The target is a BolA family transcriptional regulator from Alphaproteobacteria; the sequence shown may be only one domain of it.

Target sequence: MEKSRLIEEKIRNVLAPVWLDVINESHLHKGHRGDDGSGESHFKLIVVSSAFEGLGRIQRHKLVHKVIDSTSMNIHALSIEAYSPEEKPSK

Starting nanobody, the first reference, numbered straight along the chain: EVQLVESGGGLVQAGGSLRLSCVASGIGANLDLAAWYRQPPGNERDWVATIIDDKTNLADSVKGRFTVSRDNAKNTLYLQMNSLEPEDTATYYCWDLYRLIWGQGTLVTVSS

Predicted structure:
């Protein structure tokens, strides 16, 4: 299974997001630190879930990392934008 | 500072029922954001269910057989397991998603 689909499945199951984008950004980091040449080393997540209500930014990132178990999936970098349903993304 | 203790596991025949409990204790303990996982013998932990405030989500393999509920006055999360099958044999763990802590687990054995 592609890493992006596995990430999506885990987040949808555990965090029940109202909005989820999983974006493969590995092409933007080709030849840089952490590029393993697989084409699946760098990801951006945009997750909107009520599970994030009352959590600070660092705690939201820890939660997302634990849910997807990013270390065991060989993801070098994971950029996370995590919002509650009532928040607006900063511009 | 917060601890989770699961209980209610045991030996049950296929087709039977069990209710598991997870009690959260300590200052600030609650289970507003919590999950059940299970680990079959010799396997990795698998997700079973999540509760986020009032909304529950269950794994396809247990939908229609398992129900999650919470008693906030007792800081207790429940997993009602019906129509148990031998494949449900596992150690069941409660996970506090807010604090990222696990309980010690409770063993469920379903005999054929």
């Amino acid at each position: 299974m592609e890493k992006s689909r596995l990430i999506e499945e885990k987040i949808r199951n555990v965090l029940a997001p109202v909005w989820l984008d999983v974006i493969n950004e590995s092409h933007l980091h080709k030849g840089h630190r952490g590029d393993d040449g697989s084409g699946e080393s760098h990801f951006k997540l945009i997750v909107v879930s009520s599970a994030f209500e009352g959590l600070g930014r660092i705690q939201r990132h820890k939660l997302v990392h634990k849910v997807i178990d990013s270390t065991s999936m060989n993801i070098h970098a994971l950029s996370i934008e995590a919002y509650s349903p009532e928040e607006k993304p900063s511009k | 500072e917060v601890q989770l203790v699961e209980s209610g596991g045991g030996l049950v025949q296929a087709g039977g029922s069990l209710r598991l409990s997870c009690v959260a204790s300590g200052i600030g303990a609650n289970l507003d954001l919590a999950a059940w996982y299970r680990q079959p013998p010799g396997n990795e932990r698998d997700w079973v269910a999540t509760i986020i405030d009032d909304k529950t989500n269950l794994a396809d393999s247990v939908k229609g057989r398992f129900t999650v509920s919470r008693d906030n006055a007792k800081n207790t999360l429940y997993l009602q397991m019906n129509s148990l099958e031998p494949e449900d044999t596992a150690t069941y763990y409660c996970w506090d998603l807010y604090r990222l802590i696990w309980g010690q687990g409770t063993l469920v054995t379903v005999s054929s």

Every structure and every effect on binding described here comes from a structure prediction model, not from a laboratory test.

Would L33W, in the first binding loop (CDR1), be a gain or a loss for binding to the target? A loss, and a large one, by prediction. In the reference, the binder's L33 sits against the target's A51. With W33 the model finds no placement it trusts, so there are no new contacts to read. Tryptophan is much larger than leucine, and the likely trouble is too much bulk beside a small alanine. The reference keeps L33.

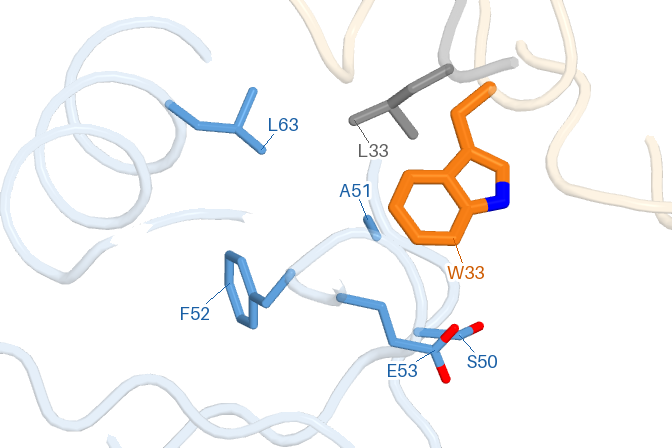
Close-up of L33W, with the old side chain in gray, the new one in orange and the target's S50, A51, F52, E53 and L63 in blue. Each close-up shows one of several predicted models, with close polar atoms joined by dashes; a bond that most other predictions lack is treated as absent in the text.

Would D53Y, in the second loop (CDR2), disrupt binding to the target? No, it is predicted to enhance binding. The binder's D53 lies near the target's E53, and both carry negative charge. Y53 is neutral and makes only slight contact with the target's S50 and E53. Since so little new contact appears, the gain probably owes more to removing the repulsion between two acids than to anything the tyrosine grips. This variant becomes the reference, so Y53 is carried forward.

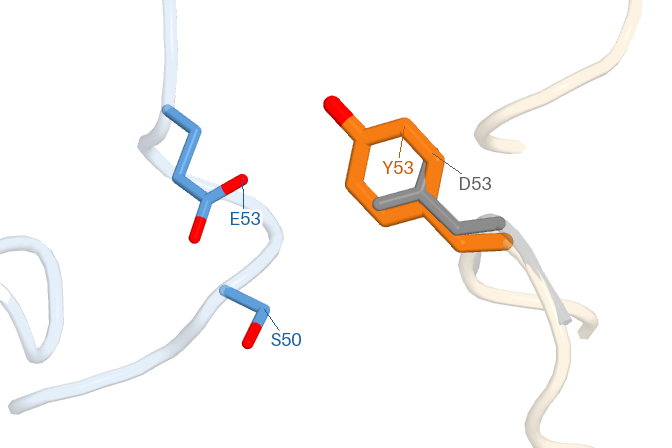
Close-up of D53Y, with the target's S50 and E53.

Would ordering Y53T together with L97W, one swap in CDR2 and one in CDR3, give me a better binder than I have now? No, a much worse binder is expected. In the reference, Y53 lightly touches the target's S50 and E53, while L97 rests on the target's L63. With both swaps in place, the predicted complex loses its definition. Tryptophan may be too bulky for the spot L97 fills, but the threonine changed at the same time, so the blame can't be assigned. Y53 and L97 stay.

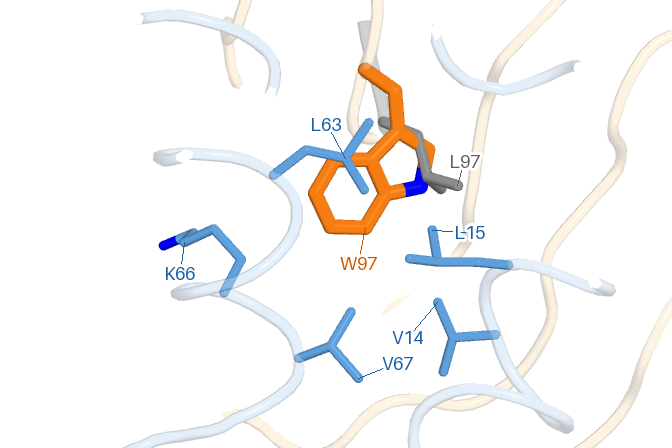
Close-up of L97W, with the target's V14, L15, L63, K66 and V67.

Would L100F, near the end of CDR3, be a gain or a loss for binding to the target? A loss, the model predicts, though not a collapse. L100 nestles against the target's K62 and L63. F100 keeps both and adds the target's Q59, yet elsewhere the binder's I52 lets go of the target's S50. More contact at one position hasn't meant a better design. Perhaps the larger ring fits only by nudging its neighbors. The reference keeps L100.

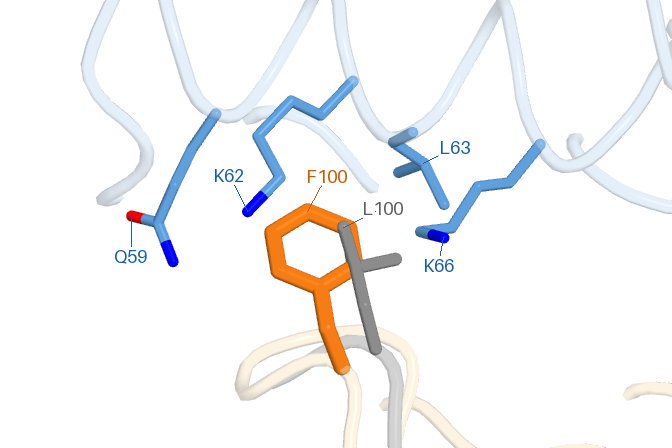
Close-up of L100F, with the target's Q59, K62, L63 and K66.

Would L100P disrupt binding to the target? Yes, binding is predicted to be badly disrupted. The leucine's contacts with the target's K62 and L63 are the ones at stake, and with P100 the model can't settle the complex with any confidence. Proline is smaller than leucine and stiffens the chain, so it probably fills this spot poorly and may also upset the shape of the loop. L100 stays again.

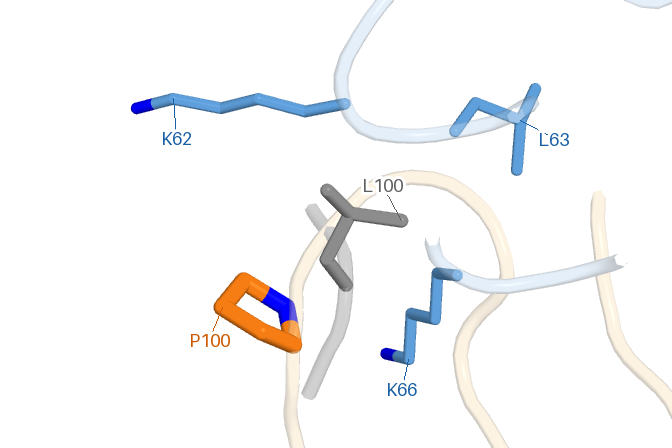
Close-up of L100P, with the target's K62, L63 and K66.

Would ordering T50M, in CDR2, give me a better binder than I have now? No, a far worse binder, according to the prediction. T50 does two jobs: its side chain hydrogen-bonds to the backbone of the target's V14, and it also lies against that valine. Methionine is greasy and longer, and it has no hydroxyl. Losing that hydrogen bond is the likeliest cost, though the M50 complex is too uncertain to show what replaces it. The reference is unchanged.

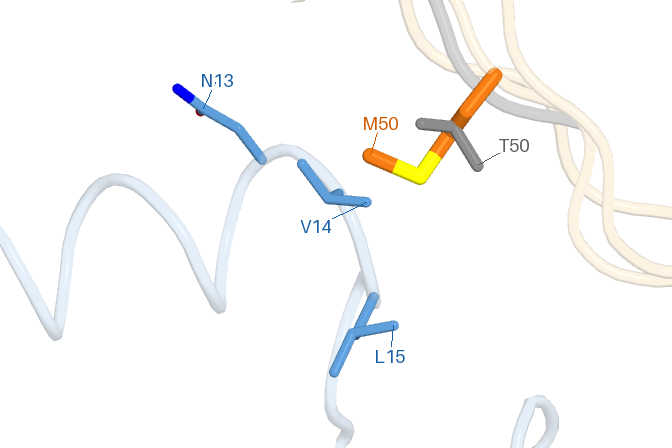
Close-up of T50M, the variant laid onto the earlier design's pose, with the target's N13, V14 and L15.

Would Y98L, in CDR3, be a gain or a loss for binding to the target? A loss, in the model's estimate, and a clear one. Y98 rests on the target's L55. L98 does the same, and its backbone also hydrogen-bonds to the target's Q59. On paper the leucine seems to have everything the tyrosine had and a little more, so the contacts don't explain this result. Y98 remains in the reference.

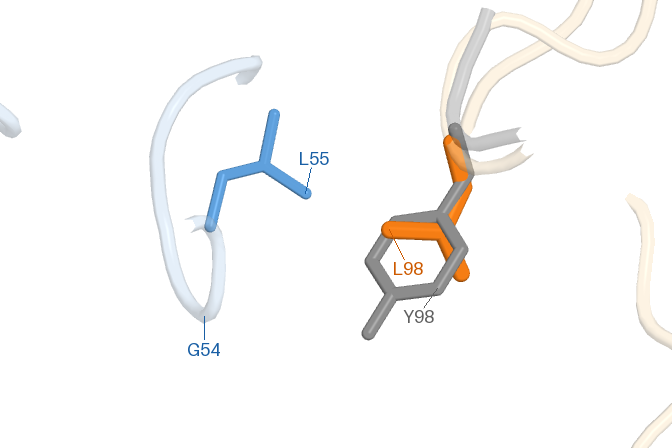
Close-up of Y98L, with the target's G54 and L55.

Would T50F disrupt binding to the target? Yes, severely, the prediction says. This is the same threonine as before, bonded to the backbone of the target's V14 and resting on its side chain. Phenylalanine, like methionine, is larger and can't make a side-chain hydrogen bond, and again no dependable complex comes out. Two different greasy replacements fail alike, which fits the idea that a small, polar side chain suits this spot. T50 stays.

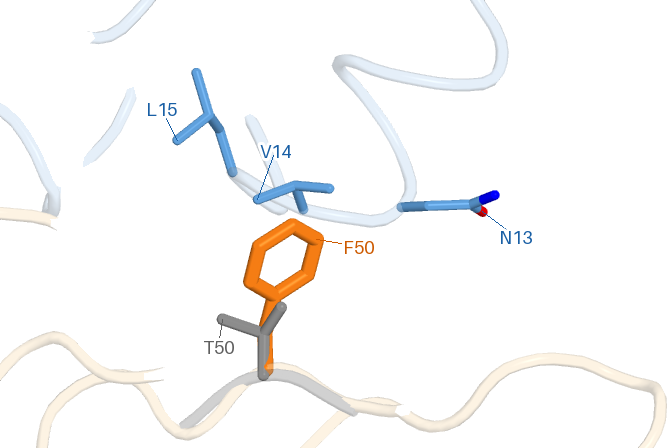
Close-up of T50F, the variant laid onto the earlier design's pose, with the target's N13, V14 and L15.

Would ordering W95V, in CDR3, give me a better binder than I have now? No, a far worse binder is predicted. W95 spreads over the target's K66 and V67. Valine is also water-shy but much smaller, and it has no aromatic ring. With V95 the model loses its hold on how the two proteins meet. The simplest inference is that valine can't cover the surface the tryptophan covered. W95 stays.

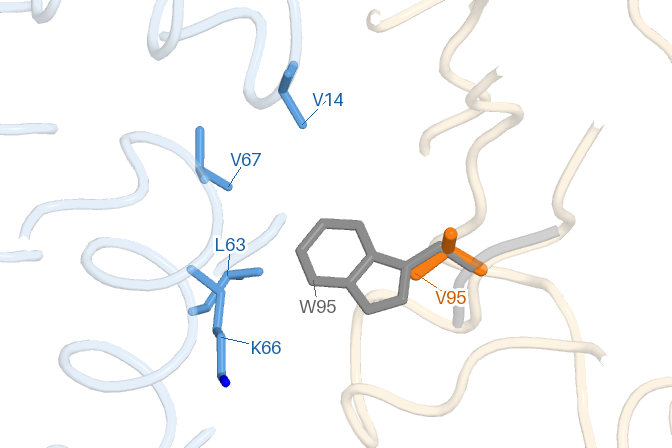
Close-up of W95V, the variant laid onto the earlier design's pose, with the target's V14, L63, K66 and V67.

Would Y98K together with L100H, both in CDR3, be a gain or a loss for binding to the target? A loss, and a large one, as modelled. The reference has Y98 against the target's L55 and L100 against its K62 and L63. With both changed, no reliable arrangement emerges. Histidine is more polar than leucine and may suit the greasy L63 poorly, but the lysine arrived with it, so neither swap can be singled out. Both original residues stay.

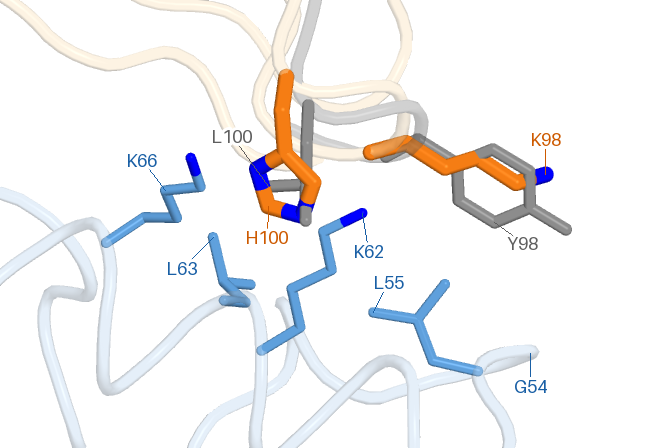
Close-up of L100H and Y98K, with the target's G54, L55, K62, L63 and K66.

Would L100V disrupt binding to the target? Yes, the prediction is a heavy disruption. This is a gentle swap on paper: valine is as water-shy as leucine and only slightly smaller. Even so, the model can no longer place the binder confidently against the target's K62 and L63. Greasiness alone, then, doesn't seem to be enough here, and the length and shape of leucine probably matter too. L100 holds its place.

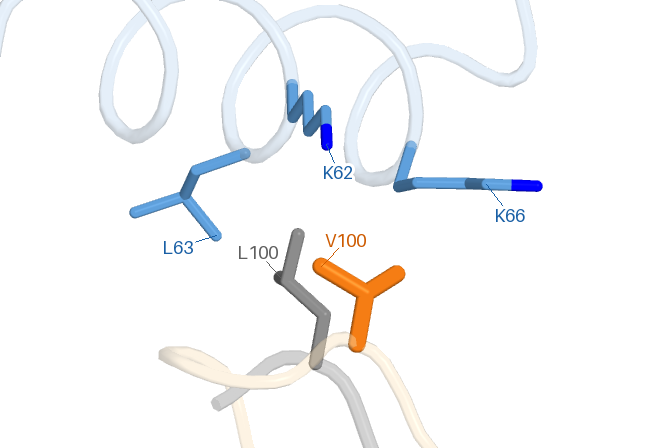
Close-up of L100V, with the target's K62, L63 and K66.

Would ordering N57H, at the far end of CDR2, give me a better binder than I have now? Yes, a better binder is predicted. The side chain of N57 hydrogen-bonds to the backbone of the target's N13. H57 keeps that bond and also lies against the target's N13 and A16. Histidine's larger ring probably gives it the reach for this extra contact while staying polar enough for the bond. This variant is the new reference, now carrying Y53 and H57.

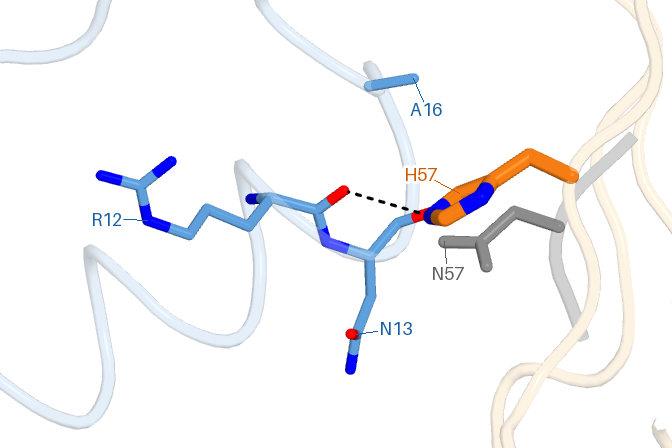
Close-up of N57H, with the target's R12, N13 and A16.

Would K55R in CDR2 together with Y98R in CDR3 be a gain or a loss for binding to the target? A gain, by prediction. K55 has no lasting contact with the target, whereas R55 hydrogen-bonds to the target's S50. At the other site, Y98 touches the target's L55 and Q59, and R98 keeps only L55. The new hydrogen bond is the most visible improvement, but the swaps came as a pair and the credit can't be divided. Both arginines join the reference.

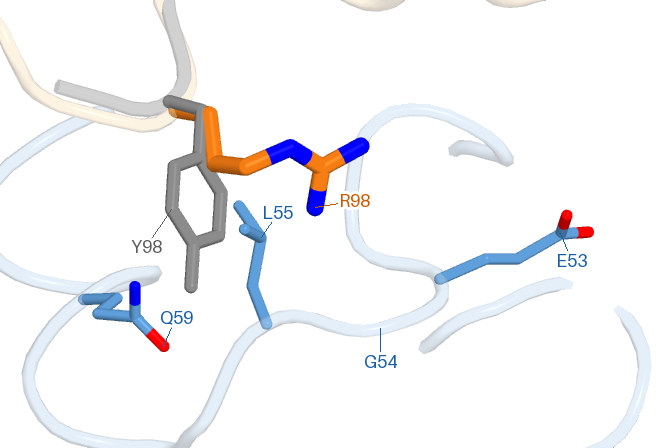
Close-up of Y98R, with the target's E53, G54, L55 and Q59.

Would L33A together with I52V, in CDR1 and CDR2, disrupt binding to the target? No, predicted binding looks undisturbed. A33 still meets the target's A51, as L33 did. V52 still meets the target's S50 and A51, but exchanges L15 for A16. Some hydrogen bonds nearby shift as well. Both new side chains are smaller yet still water-shy, which may be why the pair is tolerated. With no improvement to carry forward, the reference keeps L33 and I52.

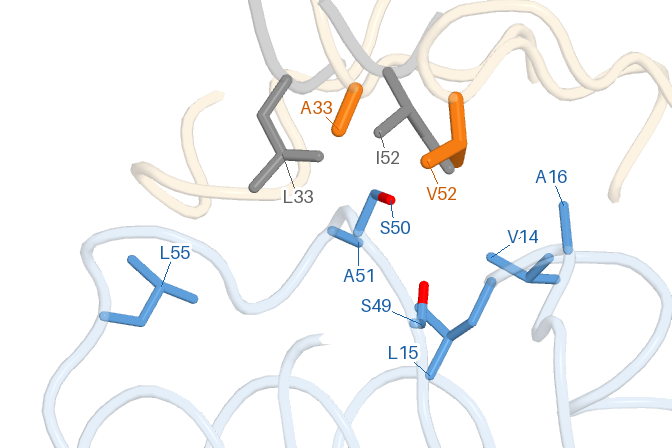
Close-up of I52V and L33A, with the target's V14, L15, A16, S49, S50, A51 and L55.

Would ordering L97F, in CDR3, give me a better binder than I have now? No, a far worse binder is expected. L97 rests on the target's L63. F97 keeps that contact and adds the target's V14, while the binder's Y53 loses its packing against the target's E53. That one lost contact hardly accounts for so large a drop. The phenylalanine may simply be too big to fit without strain, but the contacts don't prove it. L97 stays.

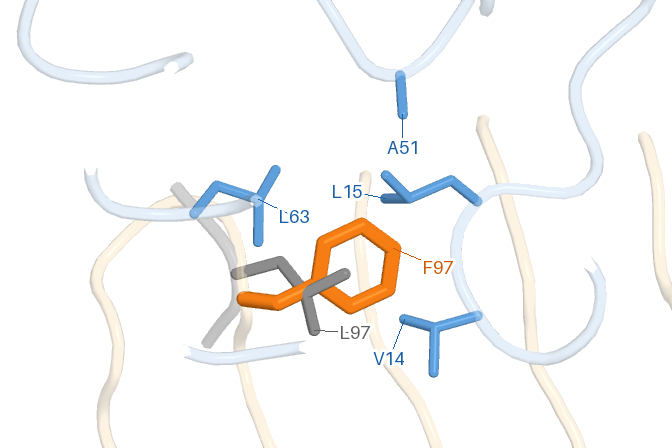
Close-up of L97F, with the target's V14, L15, A51 and L63.

Would T56I, in CDR2, be a gain or a loss for binding to the target? Neither one, the model predicts. T56 has no steady contact with the target, and neither does I56. A residue that doesn't take part in the interface has little direct say in binding, so even a change from polar to greasy passes almost unnoticed. The reference keeps T56.

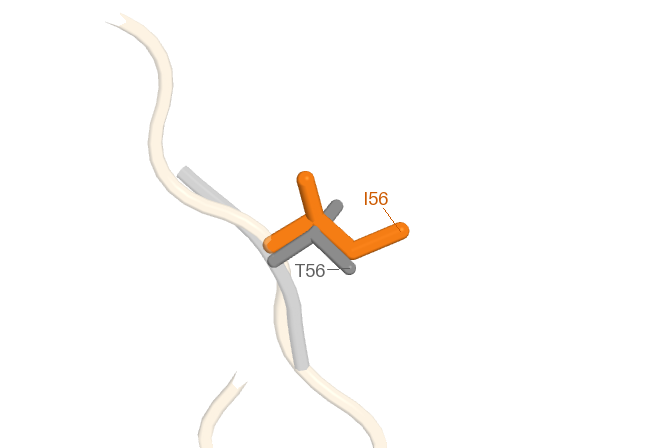
Close-up of T56I, where no target residue is close enough to be drawn.

Would I52H, in CDR2, disrupt binding to the target? Yes, predicted binding is strongly disrupted. I52 lies against the target's L15, S50 and A51. H52 trades L15 for A16 and gains hydrogen bonds to S50 and to the backbone of A51. Around it, the binder's T50 moves its hydrogen bond from the backbone of the target's V14 to that of N13, and Y53 loses its contacts with the target's E53. A polar ring is probably a poor substitute for a greasy side chain here, even with new hydrogen bonds. I52 stays.

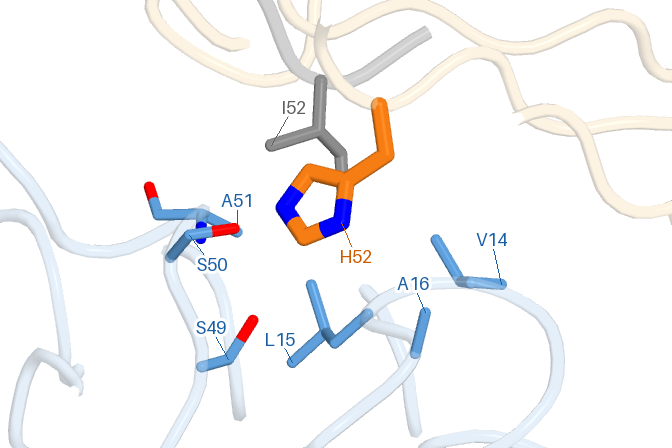
Close-up of I52H, with the target's V14, L15, A16, S49, S50 and A51.

Would ordering L97S together with L100A, both in CDR3, give me a better binder than I have now? No, a far worse binder, in the model's view. L97 rests on the target's L63, and L100 on its K62, L63 and K66. With both cut down, the binder is predicted to sit differently on the target: the backbone of S97 hydrogen-bonds to K10, and A100 just grazes L6 and E9. Losing two greasy side chains at once probably loosens the original fit, though neither swap can be blamed alone. Both leucines stay.

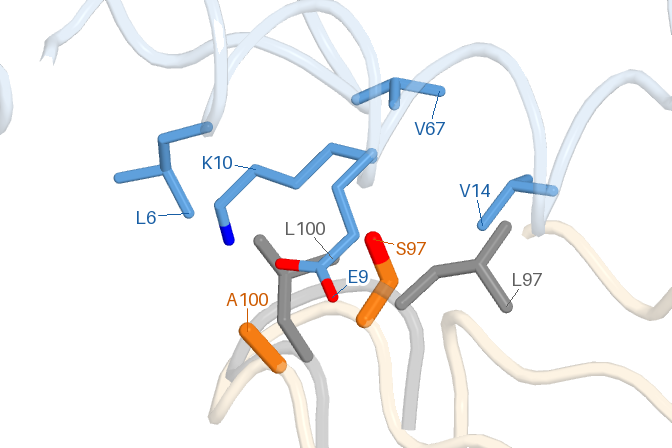
Close-up of L100A and L97S, the old binder laid onto the new pose, with the target's L6, E9, K10, V14 and V67.

Would H57N, which restores the starting residue in CDR2, be a gain or a loss for binding to the target? Neither one, by prediction. N57 keeps the side-chain hydrogen bond to the backbone of the target's N13 but gives up the packing on N13 and A16. Meanwhile the binder's W95 picks up the target's L63, which may offset the loss. The arginines at 55 and 98 were absent when histidine first came in, so its value may depend on its surroundings. The reference keeps H57.

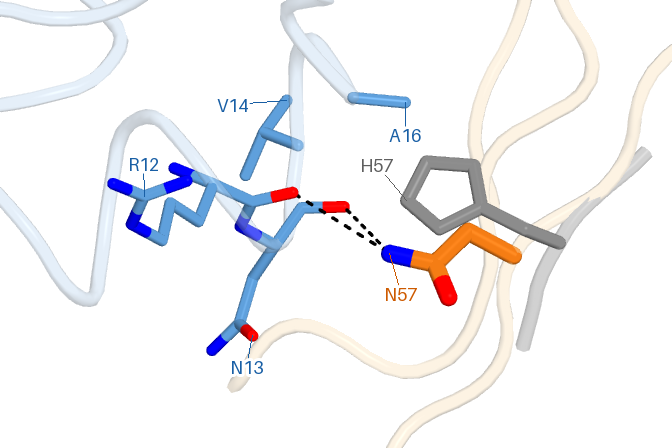
Close-up of H57N, with the target's R12, N13, V14 and A16.

The last reference is the best design overall, predicted to be far better than the start. It carries D53Y, K55R, N57H and Y98R, and the model is moderately confident in its interface.

Final nanobody: EVQLVESGGGLVQAGGSLRLSCVASGIGANLDLAAWYRQPPGNERDWVATIIYDRTHLADSVKGRFTVSRDNAKNTLYLQMNSLEPEDTATYYCWDLRRLIWGQGTLVTVSS

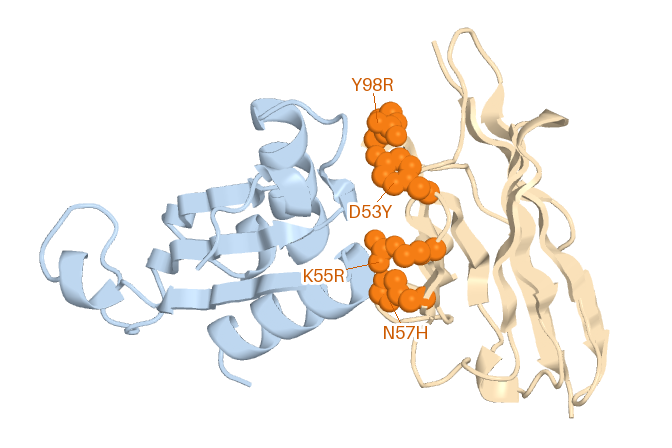
The whole final complex, with the target in pale blue, the binder in pale orange and the side chains that differ from the start as orange spheres.

So what does this target want from a binder? The predictions favor a greasy CDR3 held against the target's helix around K62, L63, K66 and V67. W95 appears to need its breadth, since valine fails there. L100 looks the most exacting: phenylalanine costs something, while valine and proline cost a great deal. L97 also seems best left as leucine. Phenylalanine alone fails, and tryptophan and serine fail in pairs that leave their own share unclear.

In CDR2, the predictions favor a small side chain at position 50 that can hydrogen-bond to the backbone of the target's V14, as threonine does and methionine and phenylalanine can't. Position 52 wants a greasy side chain: isoleucine works, valine is tolerated alongside L33A, and histidine fails. Position 57 wants a polar side chain that can bond to the backbone of the target's N13. Histidine and asparagine both manage it, and histidine's advantage shows in only one of two settings.

Near the target's E53, avoid an acid at position 53; neutral tyrosine is predicted to do better. Arginines at 55 and 98 are favored as a pair, with their separate worth unknown, and leucine at 98 is a step down. At position 33, keep the side chain modest, since tryptophan fails while alanine passes alongside I52V. Position 56 seems free to vary, at least between threonine and isoleucine.

The broader lesson is to count contacts with caution. F100, F97 and H52 each gain a contact in the model, and each is still predicted to bind worse. On this surface, the predictions favor side chains that fit over side chains that merely touch more.